# Side-chain substitutions in a minibinder against 1-pyrroline-5-carboxylate dehydrogenase

Target sequence, from the Pseudomonadota enzyme: MLQRLFSTTVYVRIYENRIVVKGLDLNPQPVTVRPVNPFTTRRLLVGELGIAEAALKEALRQVCAGRLFVPQPVMVMHPMERTEGGLSEIEERTFVELAMDTGARKAIVWVGGELSDTEVRQRAGTA

Starting minibinder, 64 residues: MSNEDLTVEDFEWGYVQFVRERGYPPDLVERLRANIGGAQDFFMSLSEEDREAIFALARERAAQ

The predicted pose of the binder on its target:
Amino acid sequence: MLQRLFSTTVYVRIYENRIVVKGLDLNPQPVTVRPVNPFTTRRLLVGELGIAEAALKEALRQVCAGRLFVPQPVMVMHPMERTEGGLSEIEERTFVELAMDTGARKAIVWVGGELSDTEVRQRAGTA
Amino acid sequence: MSNEDLTVEDFEWGYVQFVRERGYPPDLVERLRANIGGAQDFFMSLSEEDREAIFALARERAAQ
């Protein structure tokens, strides 16, 4: 399908000081990055945005390893922790910025249970 | 064979062959890998004829 050549979906799970990335249309083995310096602060899952961006960029590099043609993905950003009561507007914008600064063409922020590949594609609008 | 049946691997093979056949600098492919979207941007900058040439090469690979 031509759409799969020009459409890429990435699922990003964010934990305290750990990011797990799955490229659904690439080599879909999940990649985990735990940065040496923490990005989680006392009050925010992503408090040090630069450190989280570096971690996500490294995970994306690994997910894209060996591929020449990788379109800018739709990223589904899924904070896995510190979501009680839902995200504030600032927190949501932080996850969008994290996605956009690391190569996404579109960001979707999800809070809830871990998603299957099918659910990720549905939420990304790439199903 | 239609373009819809191409694998990513066949498409990328066709892309690299096109770059070689048209005499682009030999390090172009490595430079396009530098950032997500680089190869897509270059592909979209080509003429419609050149984009079709890449697909034709990919289809030839897939038929082997």

The site joined the target's N-terminal segment, Met1 to Phe6, with a loop running from Gly66 to Pro73 and the nearby helical residues Leu60 and Cys64. It was largely hydrophobic, although Arg4 and Arg67 added positive charge. All structures and binding effects described here were computed, and experiments might show otherwise.

Each candidate carried one or two substitutions in the binder and was compared with the template, the best design up to that point.

## Contacts around the target's Leu5, Leu68 and Phe69

The first candidate combined Asn3 to Val with Ala39 to Phe, and predicted affinity decreased sharply. Asn3, in the binder's opening loop, had touched target Leu2, while Ala39 in helix 3 lay against target Leu68 and Phe69. The new binder could not be placed reliably. A phenyl ring may have been too large for the alanine's space, but the two substitutions were not separated.

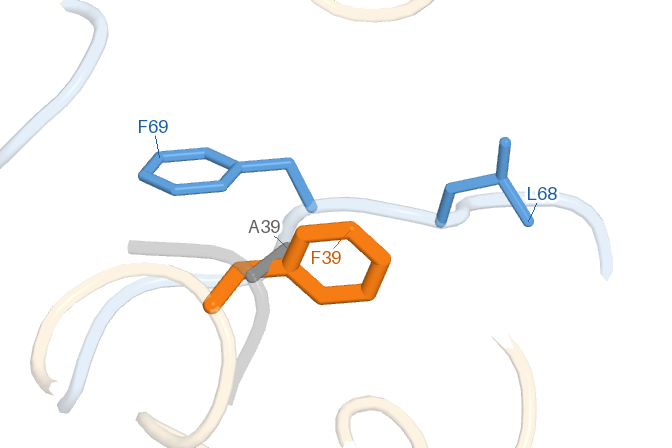
Ala39 to Phe beside target Leu68 and Phe69, with the old side chain gray, the new one orange and target residues blue. Dashes in these pictures mark polar contacts in a single prediction; some don't hold up in repeat predictions, and the text doesn't count them.

Asn3 to Glu with Phe11 to Ile came out far behind in the prediction. In the template, Asn3 met target Leu2, and Phe11 in helix 1 rested on target Leu5 and Phe69. No dependable binding mode emerged, which could reflect the lost ring, the added charge or both.

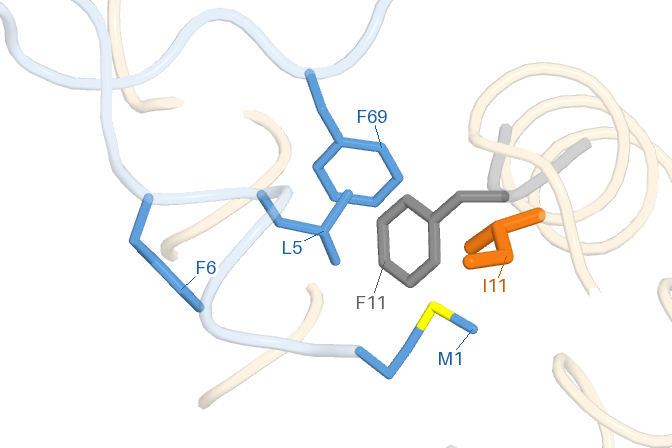
Phe11 to Ile, with target Met1, Leu5, Phe6 and Phe69.

Val8 to Trp, in helix 1, was predicted to be deleterious. Valine had contacted target Leu5 and Arg67; tryptophan kept both and also reached Phe69 and Pro71. The contacts did not explain the loss, but covering more of the target was evidently no guarantee of improvement.

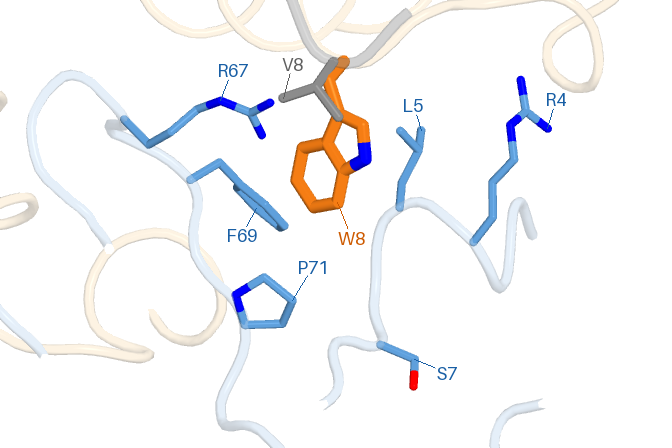
Val8 to Trp among target residues including Leu5, Arg67, Phe69 and Pro71.

Pairing Val29 to Ile with Gln40 to Gly greatly decreased predicted affinity. Val29 in helix 2 had met target Leu68, and Gln40 in helix 3 had lain across target Phe69 and Pro71. The new complex was too uncertain to interpret. Glycine removes side-chain packing and tends to destabilize helices, making it a plausible, though unproven, cause.

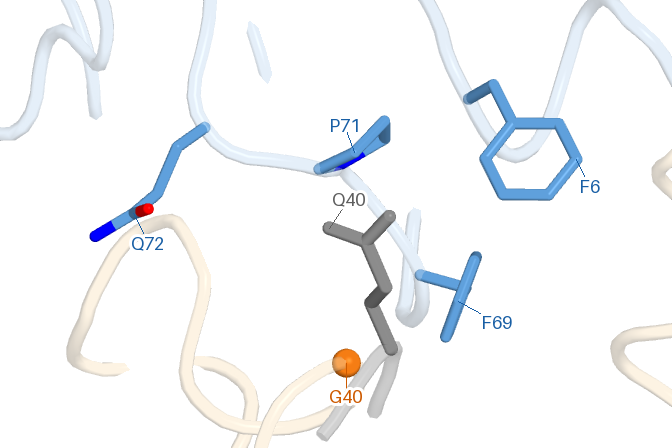
Gln40 to Gly, with target Phe6, Phe69, Pro71 and Gln72.

Glu12 to Val, on its own, was predicted to be strongly deleterious. From helix 1, the glutamate had lain along target Arg67, Leu68 and Phe69, forming a salt bridge with the arginine and hydrogen bonds to the backbone of the other two. A valine side chain can make neither kind of bond, which probably explains why the binder no longer had a well-defined position.

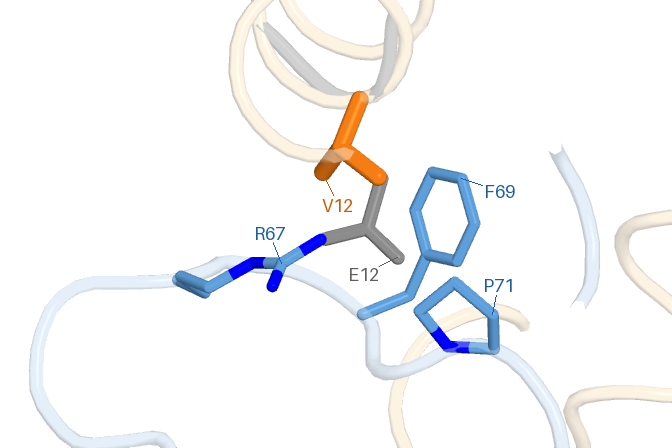
Glu12 to Val near target Arg67, Phe69 and Pro71, with the old binder laid onto the new pose.

## Binder positions 40 and 15 along the target loop

Val8 to Ile together with Gln40 to Tyr increased predicted affinity, and this candidate became the template. Ile8 kept the valine's contacts with target Leu5 and Arg67. Tyr40 retained target Phe69 and Pro71 and added Phe6, so its ring spanned both segments of the site. That bridging may have outweighed the loss of the binder's Asn3 and Glu4 contacts with the target's N-terminus, although the gain could not be assigned to either substitution alone.

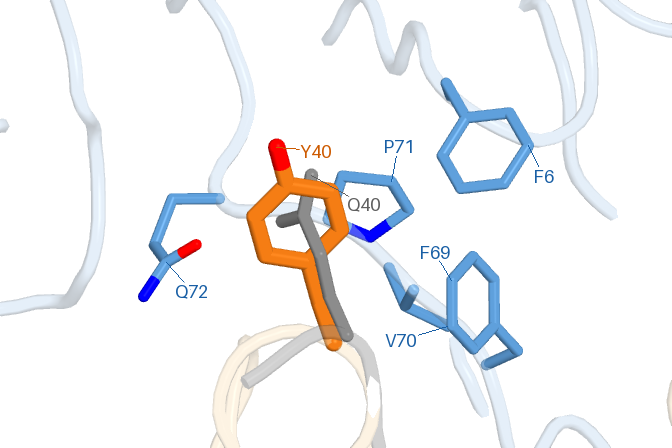
Gln40 to Tyr, with target Phe6, Phe69, Val70, Pro71 and Gln72.

With Tyr15 to Phe, in helix 1, the design came out behind in the prediction. Tyrosine had touched both Leu68 and Phe69 of the target, whereas phenylalanine reached only Leu68. Removing the hydroxyl thus appeared to cost some packing against the loop.

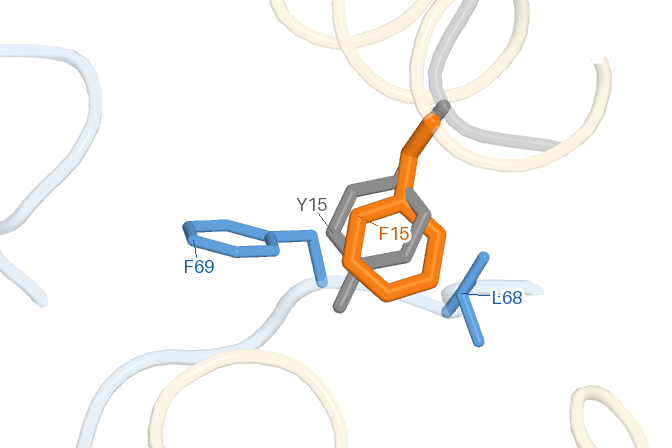
Tyr15 to Phe beside target Leu68 and Phe69.

Tyr40 to Phe decreased predicted affinity. Both rings contacted target Phe6, Phe69 and Pro71, so the contacts offered no explanation. The comparison favored the hydroxyl, perhaps because a polar tip suited the local surroundings.

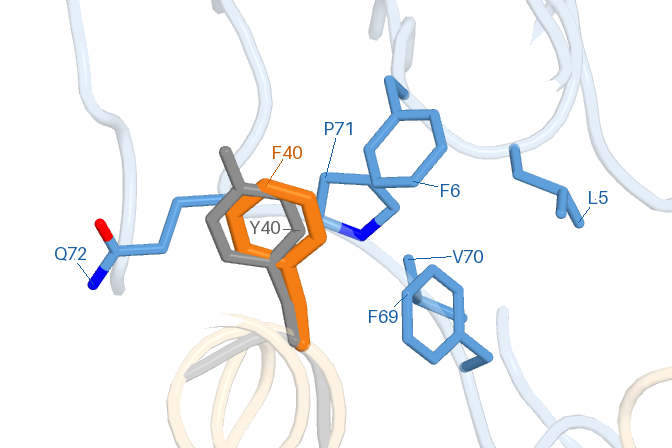
Tyr40 to Phe among target residues including Phe6, Phe69 and Pro71.

Tyr15 to Ile was predicted to be beneficial and joined Ile8 and Tyr40 in the template. Isoleucine held both target Leu68 and Phe69, as tyrosine had and phenylalanine had not. Elsewhere in helix 1, Ile8 gained target Phe69 and Phe11 gained target Phe6. The smaller, branched side chain may have let the helix settle more closely against the site.

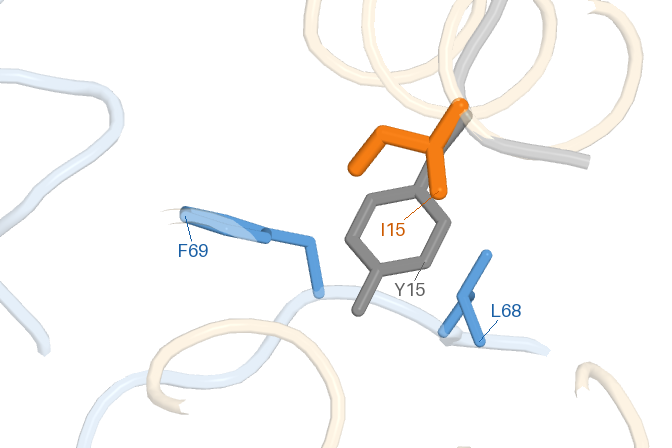
Tyr15 to Ile beside target Leu68 and Phe69.

## The rim of the interface

Leu6 to Ile, in the binder's opening loop, was predicted to be roughly neutral and was not kept. The backbone of Leu6 had formed a hydrogen bond with target Arg4, whereas Ile6 made no persistent contact. Binder Phe11 also lost target Phe6, suggesting that neither interaction was decisive.

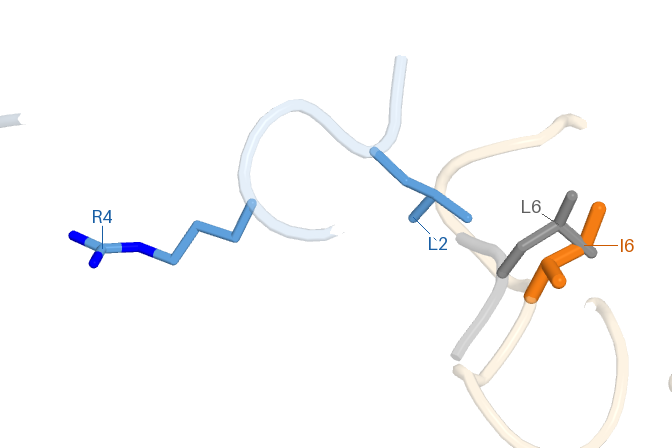
Leu6 to Ile, with target Leu2 and Arg4.

The candidate carrying Glu9 to Tyr and Asp41 to Gln fell far behind in the prediction. Glu9 in helix 1 had formed a salt bridge with target Arg67, and the uncharged tyrosine found no lasting partner. In helix 3, Gln41 preserved the aspartate's hydrogen bond to target Gln72. Binder Ile36 shifted from target Leu60 toward Pro73 and Gly103, while binder Phe11 and Phe55 both lost target Phe6. The missing salt bridge was a likely contributor, though it was not tested alone.

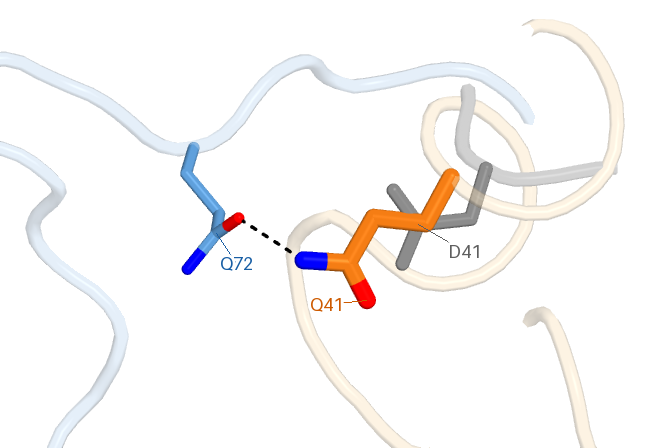
Asp41 to Gln beside target Gln72.

Met44 to Leu, in helix 3, produced a large decrease in predicted affinity. Methionine had only grazed target Phe6, and leucine made no consistent contact, a difference that hardly accounted for the result. Elsewhere, binder Asp41 lost its hydrogen bond to target Gln72, Ile36 exchanged target Leu60 for Pro73, and Arg33 gained a hydrogen bond to the backbone of target Gly66. Replacing a flexible chain with a branched one may have altered how the binder sat.

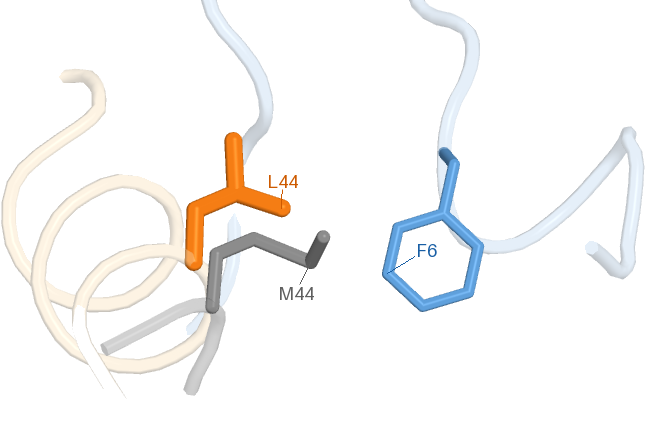
Met44 to Leu beside target Phe6.

## The aromatic cluster at the target's Phe6 and Phe69

Leu32 to Val with Phe43 to Trp was predicted to be highly deleterious. Leu32 in helix 2 had made only marginal contact with target Leu68, whereas Phe43 in helix 3 had nestled against target Phe6 and Phe69. The candidate yielded no trustworthy bound arrangement. The larger indole may have crowded the cluster, although valine could also have weakened helix 2.

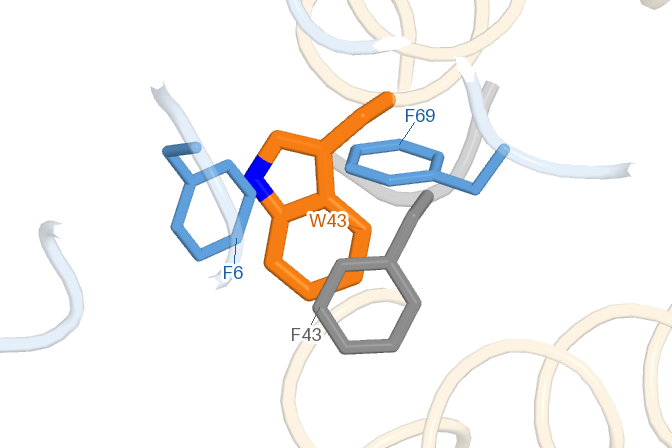
Phe43 to Trp, with target Phe6 and Phe69.

Predicted affinity dropped steeply for the single substitution Phe43 to Lys. The ring that had met target Phe6 and Phe69 gave way to a flexible, charged chain, and the binder's placement became uncertain. Lysine would be costly to bury between two phenyl rings, so this position probably required a nonpolar side chain.

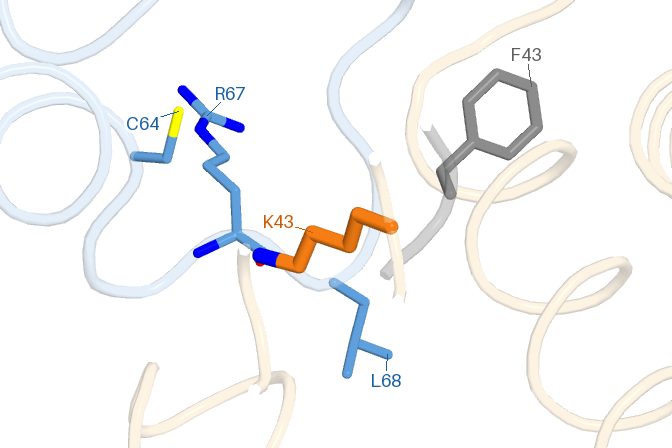
Phe43 to Lys, with target Cys64, Arg67 and Leu68 and the old binder laid onto the new pose.

Phe11 to Ile and Val29 to Ile, now combined, came out far behind in the prediction. Ile11 kept target Leu5 and Phe69 but did not reach Phe6, while Ile29 met target Leu68 more fully than valine had. Binder Ile8 lost target Leu5 and Arg67, and Asp41 lost its bond to target Gln72. Shortening residue 11 may have unsettled helix 1, but neither substitution was ever examined alone.

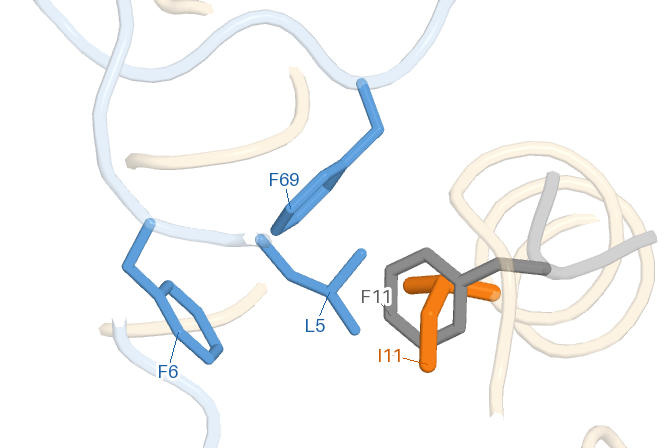
Phe11 to Ile, with target Leu5, Phe6 and Phe69.

Glu9 to Asp with Tyr40 to Ser greatly decreased predicted affinity. Aspartate maintained the salt bridge to target Arg67. Serine still touched target Phe69 and Pro71 but no longer Phe6, and the hydrogen bond from binder Asp41 to target Gln72 disappeared. The contacts pointed toward loss of the bridging ring, without excluding a cost from the shorter acid.

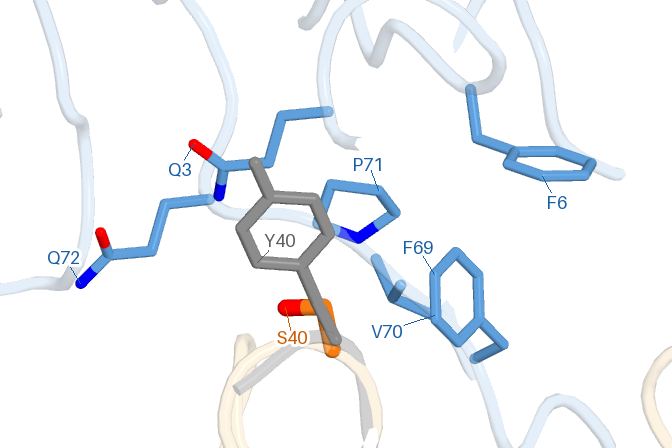
Tyr40 to Ser among target residues including Phe6, Phe69, Pro71 and Gln72.

## The interface as a whole

The best design carried Val8 to Ile, Tyr15 to Ile and Gln40 to Tyr. It came out far ahead of the starting minibinder in the prediction, and its interface was modelled with confidence.

Final sequence: MSNEDLTIEDFEWGIVQFVRERGYPPDLVERLRANIGGAYDFFMSLSEEDREAIFALARERAAQ

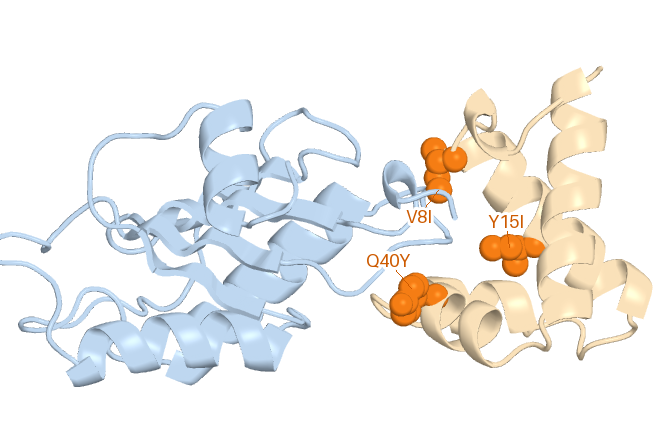
The final complex, with the target pale blue, the binder pale orange and the side chains that differ from the start as orange spheres.

The predictions favored a binder that surrounded the target's Phe69, Leu68 and Phe6 with closely fitted, largely nonpolar side chains. On the binder, Phe11, Tyr40 and Phe43 each bridged the two target phenylalanines, with tyrosine preferred to phenylalanine at position 40. Isoleucine suited positions 8 and 15, while Ala39, Ile36 and Phe55 extended the hydrophobic surface.

Among polar residues, the clearest preference was for Glu12, which engaged both target Arg67 and the loop backbone. The favored design also kept an acid at position 9 facing that arginine, and hydrogen bonds from Asp41 to target Gln72 and from the Gly37 backbone to target Val70.

Single substitutions argued against valine in place of the carboxylate at 12, lysine at 43, tryptophan at 8, phenylalanine at 15 and leucine in place of Met44. Paired substitutions suggested, less certainly, that the predictions also disfavored extra bulk at 39 or 43, loss of the charge at 9, and removal of the rings at 11 or 40.